Engineer: The target is a GNAT family N-acetyltransferase from Alteromonadales.

Target sequence: MPSNFIDEAFVVPTSLDTEHFHFRMLEESIAALDFEAVMSSQKRLQGVFGLGSKWPKVDMTLAENVESLKIHQQEFRSRKAFAYSVFNNSKTKCLGSVYIDPSQSHDYDCDVYLWIRDDSLALDNALYGAVLSWLSSDWPFSNIVFPGRSISWLAWNAALKAG

Starting minibinder sequence: MNSTTEYVLEDATKDDMYALILYFVSQGWEAYSLIVSDDEREYALVYDSDDDDYVTYVLFEYEPRKGRLRIYIMRRKGRNY

Co-folded model of the target and the binder:
């Protein structure tokens, strides 16, 4: 029997408040704040999604970012992938994003990517820890991987050699 | 569509792996640093992202005690982010 990425009975959270972060659906309503966070950190974000990844482009426009956020909204609503925007607790500043994708490897339930903006790098480990804790305790995943973070890019590509 | 092709070279040396890496670099591929996982295996990776839709990775896995070099050519379709 084919299985869905996520158990159809699981109610996907649309938001979460933690000690340092407010998580909410990544969607076009916050596109300007997301764009500002991304482009403020454009150079360092190269490769967040993998070796050879071209996101974010040096000349990415707000309009292009809006289109990407529309895609993330649709994926979330259809339960194909779950992207969240990360805000400070006062909800005034976009700090980063978290992306929960179906795994490219049958050894894992999901591939998780995340980033934090340059001026908030001191919170990077806290963001990683919060996301790992959240997904481990509240989501129906047994095997979670953070490519390039919990597993090196070399080890990740070696894991994918099986197809 | 994603694909993986494997080649196995017997009686290979570490210099054979380096020559292949240098060949790919000479063709414009990016090299990722070598990471030795344990005493039994050494890994290297080169990749090419010139294709709009795909990134191609060449993973080298060298077993010095066996003189065996495995080469995986992995073509992976990128996601829109």
């Amino acid at each position: 029997m084919p299985s869905n990425f996520i158990d159809e009975a699981f109610v996907v959270p649309t938001s979460l408040d933690t000690e340092h972060f407010h998580f909410r659906m990544l969607e076009e309503s916050i596109a300007a704040l997301d764009f500002e966070a991304v482009m403020s950190s454009q150079k360092r974000l190269q490769g967040v999604f993998g070796l050879g990844s071209k996101w974010p482009k040096v000349d990415m426009t707000l309009a292009e970012n809006v289109e990407s956020l529309k895609i993330h909204q649709q994926e979330f609503r259809s339960r194909k992938a779950f992207a969240y925007s990360v805000f400070n607790n006062s909800k005034t500043k976009c700090l980063g994003s978290v992306y929960i994708d179906p795994s490219q490897s049958h050894d894992y339930d999901c591939d998780v990517y995340l980033w934090i903006r340059d001026d908030s790098l001191a919170l990077d480990n806290a963001l990683y820890g919060a996301v790992l804790s959240w997904l481990s305790s509240d989501w129906p995943f047994s095997n979670i991987v953070f490519p390039g973070r919990s597993i090196s890019w070399l080890a990740w590509n070696a894991a994918l050699k099986a197809g | 569509m994603n694909s993986t092709t494997e080649y196995v070279l017997e009686d290979a040396t570490k210099d054979d792996m380096y020559a292949l890496i240098l060949y790919f670099v000479s063709q414009g591929w990016e090299a990722y640093s070598l990471i030795v996982s344990d005493d039994e295996r050494e890994y290297a990776l080169v990749y090419d992202s010139d294709d709009d839709d795909y990134v191609t990775y060449v993973l080298f896995e060298y077993e010095p005690r066996k003189g065996r070099l495995r080469i995986y050519i992995m073509r992976r379709k990128g996601r829109n982010y």

Analyst: Every structure, and every gain, loss or tie in binding, is computed rather than measured.

Engineer: In the first round, does the binder variant Y32V/Y47V/R79K/Y81L enhance binding?

Analyst: No, predicted binding falls sharply, and the binder has no reliable placement. Its Y32 and Y47 originally rest against target L51, R79 pairs with target E75 and D101, and Y81 lies among target F49, W55, Y99 and Y113. Shrinking three tyrosines probably costs considerable contact surface, but no single change can be blamed.

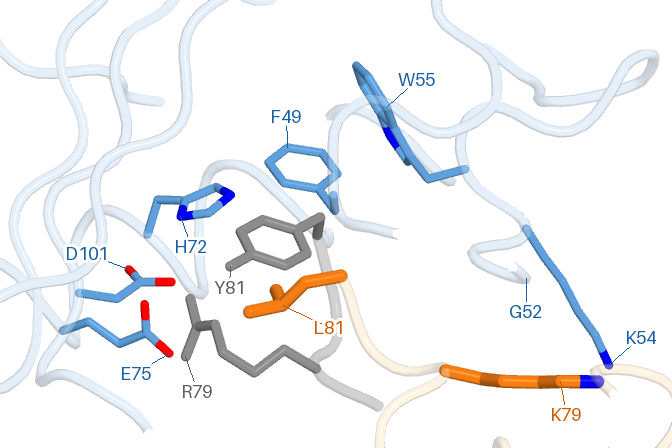
Y81L and R79K, overlaid on the earlier pose near target F49, W55, E75 and D101, with old side chains gray, new ones orange and target residues blue. Only one of the repeated predictions is pictured each time, with dashes for its possible hydrogen bonds; only those that persist from model to model count as bonds in the text.

Engineer: Does Y47D/L59I/Y72E/R79K sacrifice binding strength?

Analyst: Yes, the predicted loss is large, again without a dependable pose. Binder Y47, L59 and Y72 normally cover target L51, A158 and K161, respectively. Small acids may be poor substitutes for those rings, and R79K recurs, so the cause is unresolved.

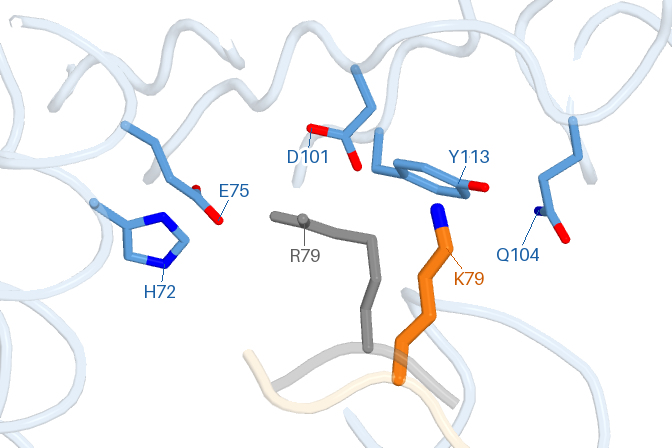
R79K near target H72, E75 and D101.

Engineer: Is binding enhanced by M74E?

Analyst: No, it is predicted to diminish. The binder's methionine lies against target N157 and K161. Glutamate makes a salt bridge with K161 but lets go of N157, as do binder L45 and Y57. The new charge pair apparently cannot repay the lost packing along this helix.

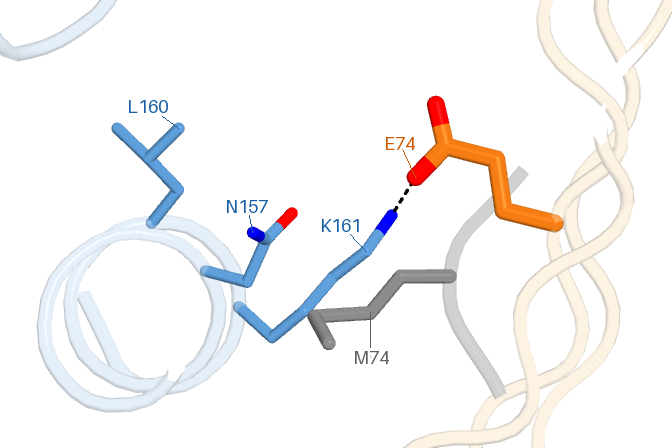
M74E beside target N157, L160 and K161.

Engineer: What does Y43F/L45S do to affinity?

Analyst: It reduces predicted affinity. Binder F43 keeps the tyrosine's contact with target L154 and adds A158, but S45 only grazes N157, where leucine sat snugly. Binder R41 also ends up near the like-charged target K161. Lost bulk and repulsion could both contribute.

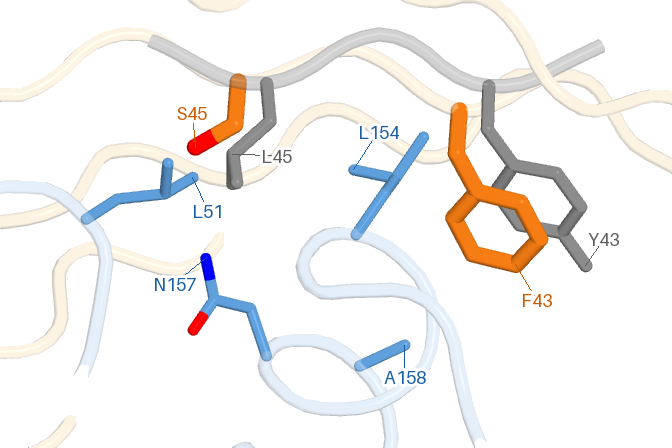
L45S and Y43F near target L154, N157 and A158.

Engineer: Is S49N/Y72E a neutral change?

Analyst: No, it is predicted to be strongly detrimental, leaving the binder's position uncertain. Binder S49 originally touches target G52 and makes a backbone hydrogen bond with K54, while Y72 leans on target K161. Both variants containing Y72E fare badly, hinting that an opposite charge cannot replace the ring, though neither isolates it.

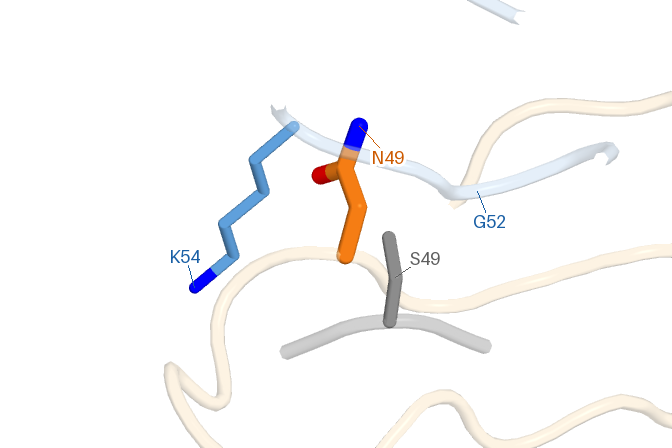
S49N beside target G52 and K54.

Engineer: Does R76N/R79K raise, lower or preserve binding?

Analyst: It lowers predicted binding greatly, and no trustworthy pose emerges. Binder R76 hydrogen-bonds to the backbone of target L160, which asparagine may be too short to reach. Lysine retains R79's charge but lacks the broad guanidinium group that may help it span target E75 and D101. The starting sequence remains the working design.

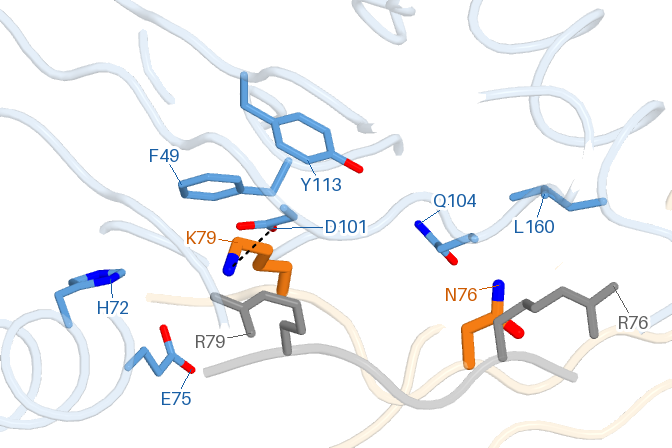
R79K and R76N near target E75, D101 and L160.

Engineer: Does Y81R enhance binding?

Analyst: Yes, it enhances predicted binding and becomes the working design. At the binder's C-terminus, arginine gives up target Y113 but keeps F49, W55 and Y99. A salt bridge replaces the hydrogen bond to target D101, and a backbone hydrogen bond to H72 appears. Arginine plausibly suits this pocket because it can lie against aromatic rings while pairing with an acid.

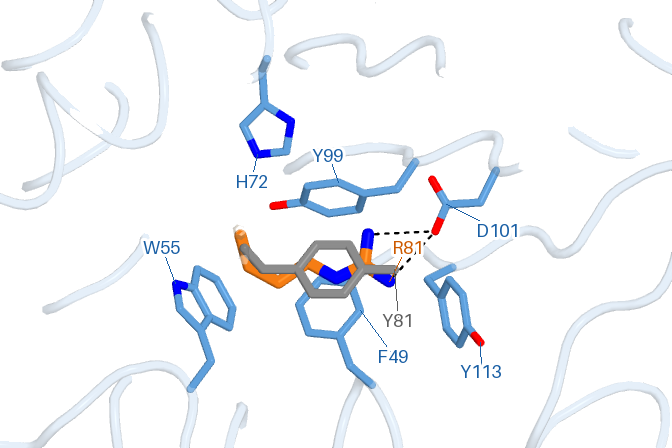
Y81R among target F49, W55, H72, Y99 and D101.

Engineer: Does L34F/R81Y sacrifice binding strength?

Analyst: Yes, modelled strength drops. Binder F34 only brushes target L154, which leucine contacts firmly. Tyrosine 81 recovers target Y113 but trades the D101 salt bridge for a hydrogen bond, and binder N80 loses its hydrogen bonds to target S68. That fits a preference for arginine, although L34F may contribute.

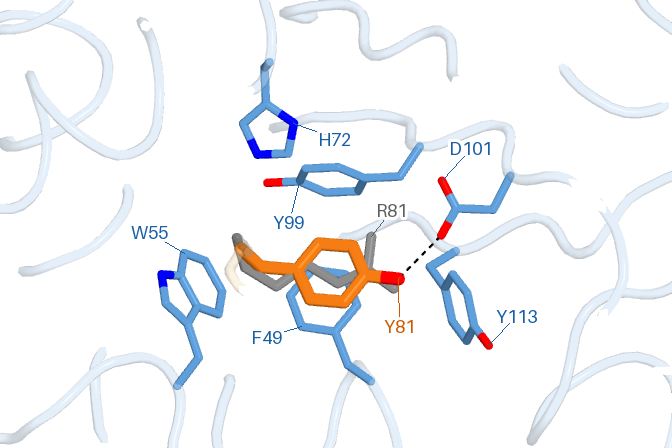
R81Y among target F49, W55, D101 and Y113.

Engineer: Is binding enhanced by L34E/G78L?

Analyst: Yes, in the prediction it is, and both changes join the working design. Binder residue 34 loses its contact with target L154, and loop residue 78 has no lasting target contact before or after. Binder S49 regains a backbone hydrogen bond to target K54, but the contacts do not really explain the gain.

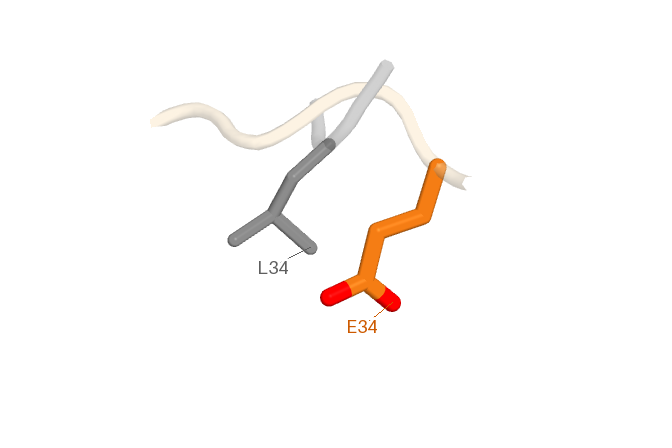
L34E, with the old binder overlaid on the new pose and no target residue close enough to draw.

Engineer: What does V55Y/R81N do to affinity?

Analyst: Computed affinity goes down. Binder Y55 touches target G52 just as valine does. N81 stays against target F49 and W55 and hydrogen-bonds to S68, but loses the D101 salt bridge and the H72 bond. Binder R79 also parts from target E75. Weaker charge pairing is a plausible cause, though V55Y cannot be excluded.

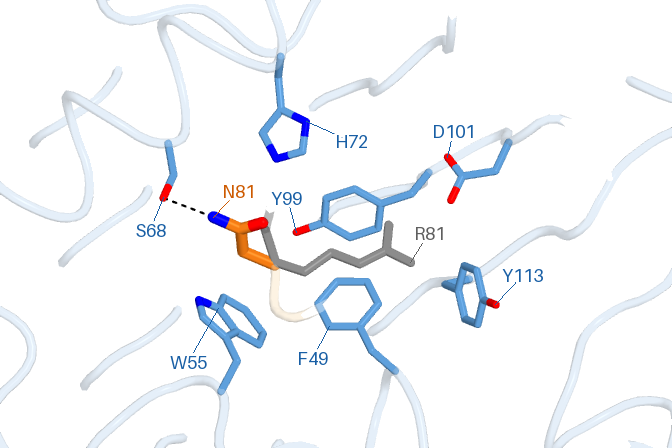
R81N near target F49, W55, S68 and D101.

Engineer: Is A44L neutral as far as binding goes?

Analyst: Yes, it is predicted to be about neutral, and it is not kept. Alanine and leucine at this binder strand position both just skim target L154. Binder E34 gains contact with L154 while V36 loses it, so the extra bulk seems to buy little here.

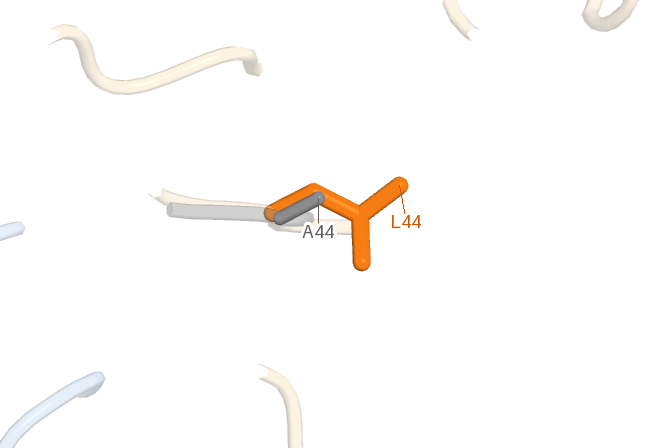
A44L, with no target residue close enough to draw.

Engineer: Does E61K/Y72V raise, lower or preserve binding?

Analyst: It lowers predicted binding. Binder E61 forms a salt bridge with target K161, whereas lysine finds no steady partner and carries the same charge as K161. Binder V72 still touches K161, but with a smaller side chain. The charge reversal is a likely contributor.

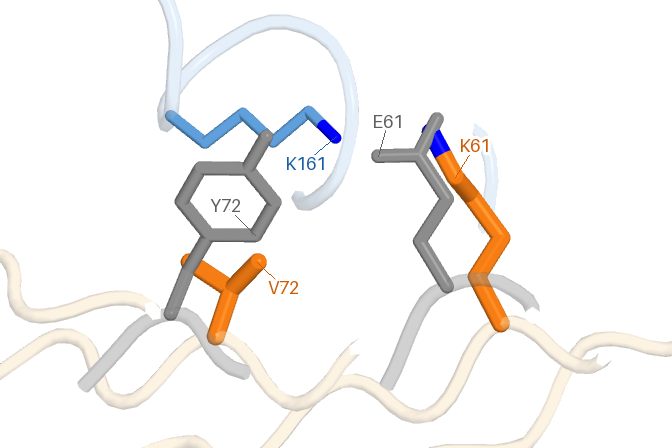
Y72V and E61K beside target K161.

Engineer: Does V36K/A44F/R76K/R79N enhance binding?

Analyst: No, predicted binding is much weaker. Binder K36 keeps valine's contact with target L154, and F44, like alanine, hardly reaches it. K76 loses the hydrogen bond to the target L160 backbone, and N79 loses both salt bridges to target E75 and D101. Replacing the arginines is the likeliest explanation, although neither is changed alone.

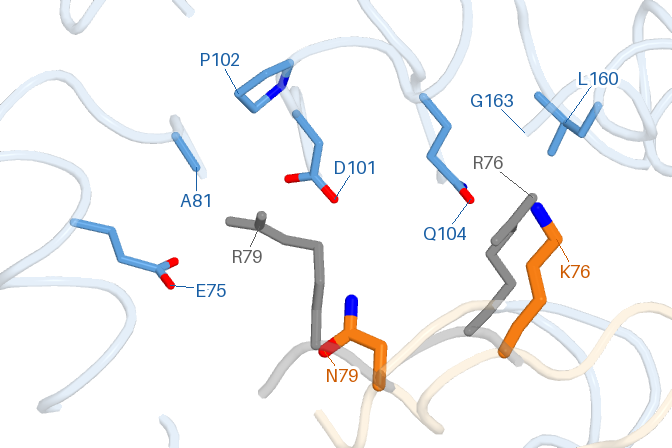
R79N and R76K near target E75, D101 and L160.

Engineer: Does Y32A/I35A/V36I/A44L sacrifice binding strength?

Analyst: No, predicted strength improves, and all four enter the working design. Binder A32 gives up the tyrosine's contacts with target L51, W153 and L154. A35 now lightly touches L51 and L154, and I36 loosens from L154. Meanwhile, L44 settles against target L154 and N157, binder E42 reaches L154, and binder Y43 and L45 lose their contacts there. Since A44L alone is neutral, the trimmed loop may let the strand sit differently against this helix.

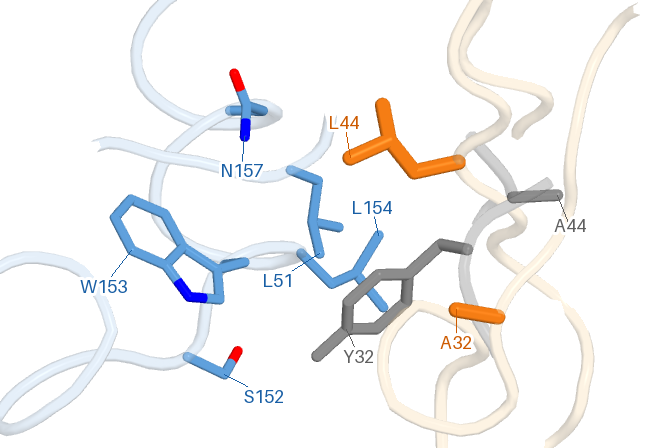
Y32A and A44L near target L51, W153, L154 and N157.

Engineer: Is binding enhanced by V55L/N80Q?

Analyst: Yes, predicted binding is enhanced, and both changes are kept. Binder L55 contacts target G50 and S53 instead of G52, perhaps fitting that loop better. Binder Q80 retains target I71 but loses asparagine's hydrogen bonds to S68, so those appear dispensable here. The credit cannot be divided between the two.

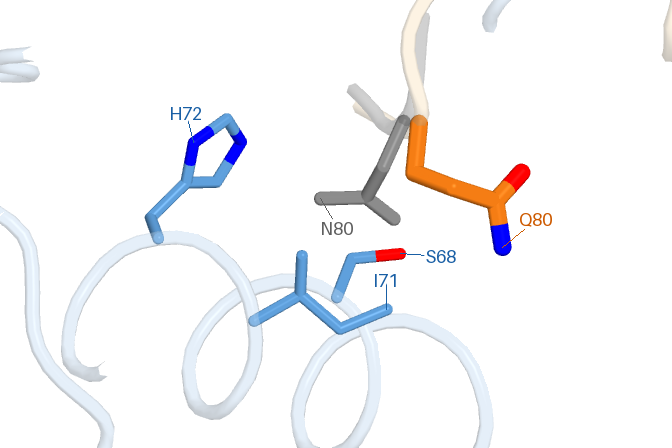
N80Q near target S68, I71 and H72.

Engineer: Which design comes out best overall?

Analyst: This last one, with a confidently modelled interface and far better predicted binding than the start. It carries Y32A/L34E/I35A/V36I/A44L/V55L/G78L/N80Q/Y81R.

Final sequence: MNSTTEYVLEDATKDDMYALILYFVSQGWEAASEAISDDEREYLLVYDSDDDDYLTYVLFEYEPRKGRLRIYIMRRKLRQR

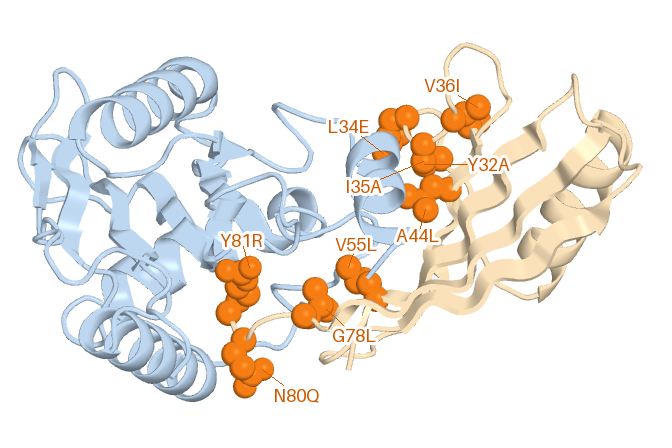
The final complex, with the target pale blue, the binder pale orange and side chains that differ from the start shown as orange spheres.

Engineer: What does this target want from a binder?

Analyst: The predictions favor arginines at binder positions 79 and 81, the first pairing with target E75 and D101, the second meeting D101 beside F49 and W55. They also favor keeping binder R76 near target L160 and Q104.

Along the target helix from L154 to K161, they favor nonpolar packing from binder L59, Y72 and M74, plus L44 when the nearby loop is trimmed, with E61 supplying an acid for K161. At the target loop from G50 to K57, the best design uses binder V46, L55 and Y57 for packing, with D48 and D52 pairing with target K54 and K57.

The predictions disfavor replacing those arginines, even with lysine, putting positive charge near target K161, or exchanging packing side chains for acids at binder positions 72 and 74. Only Y81R, M74E and A44L are assessed alone, so the other preferences rest on combined changes or modelled contacts.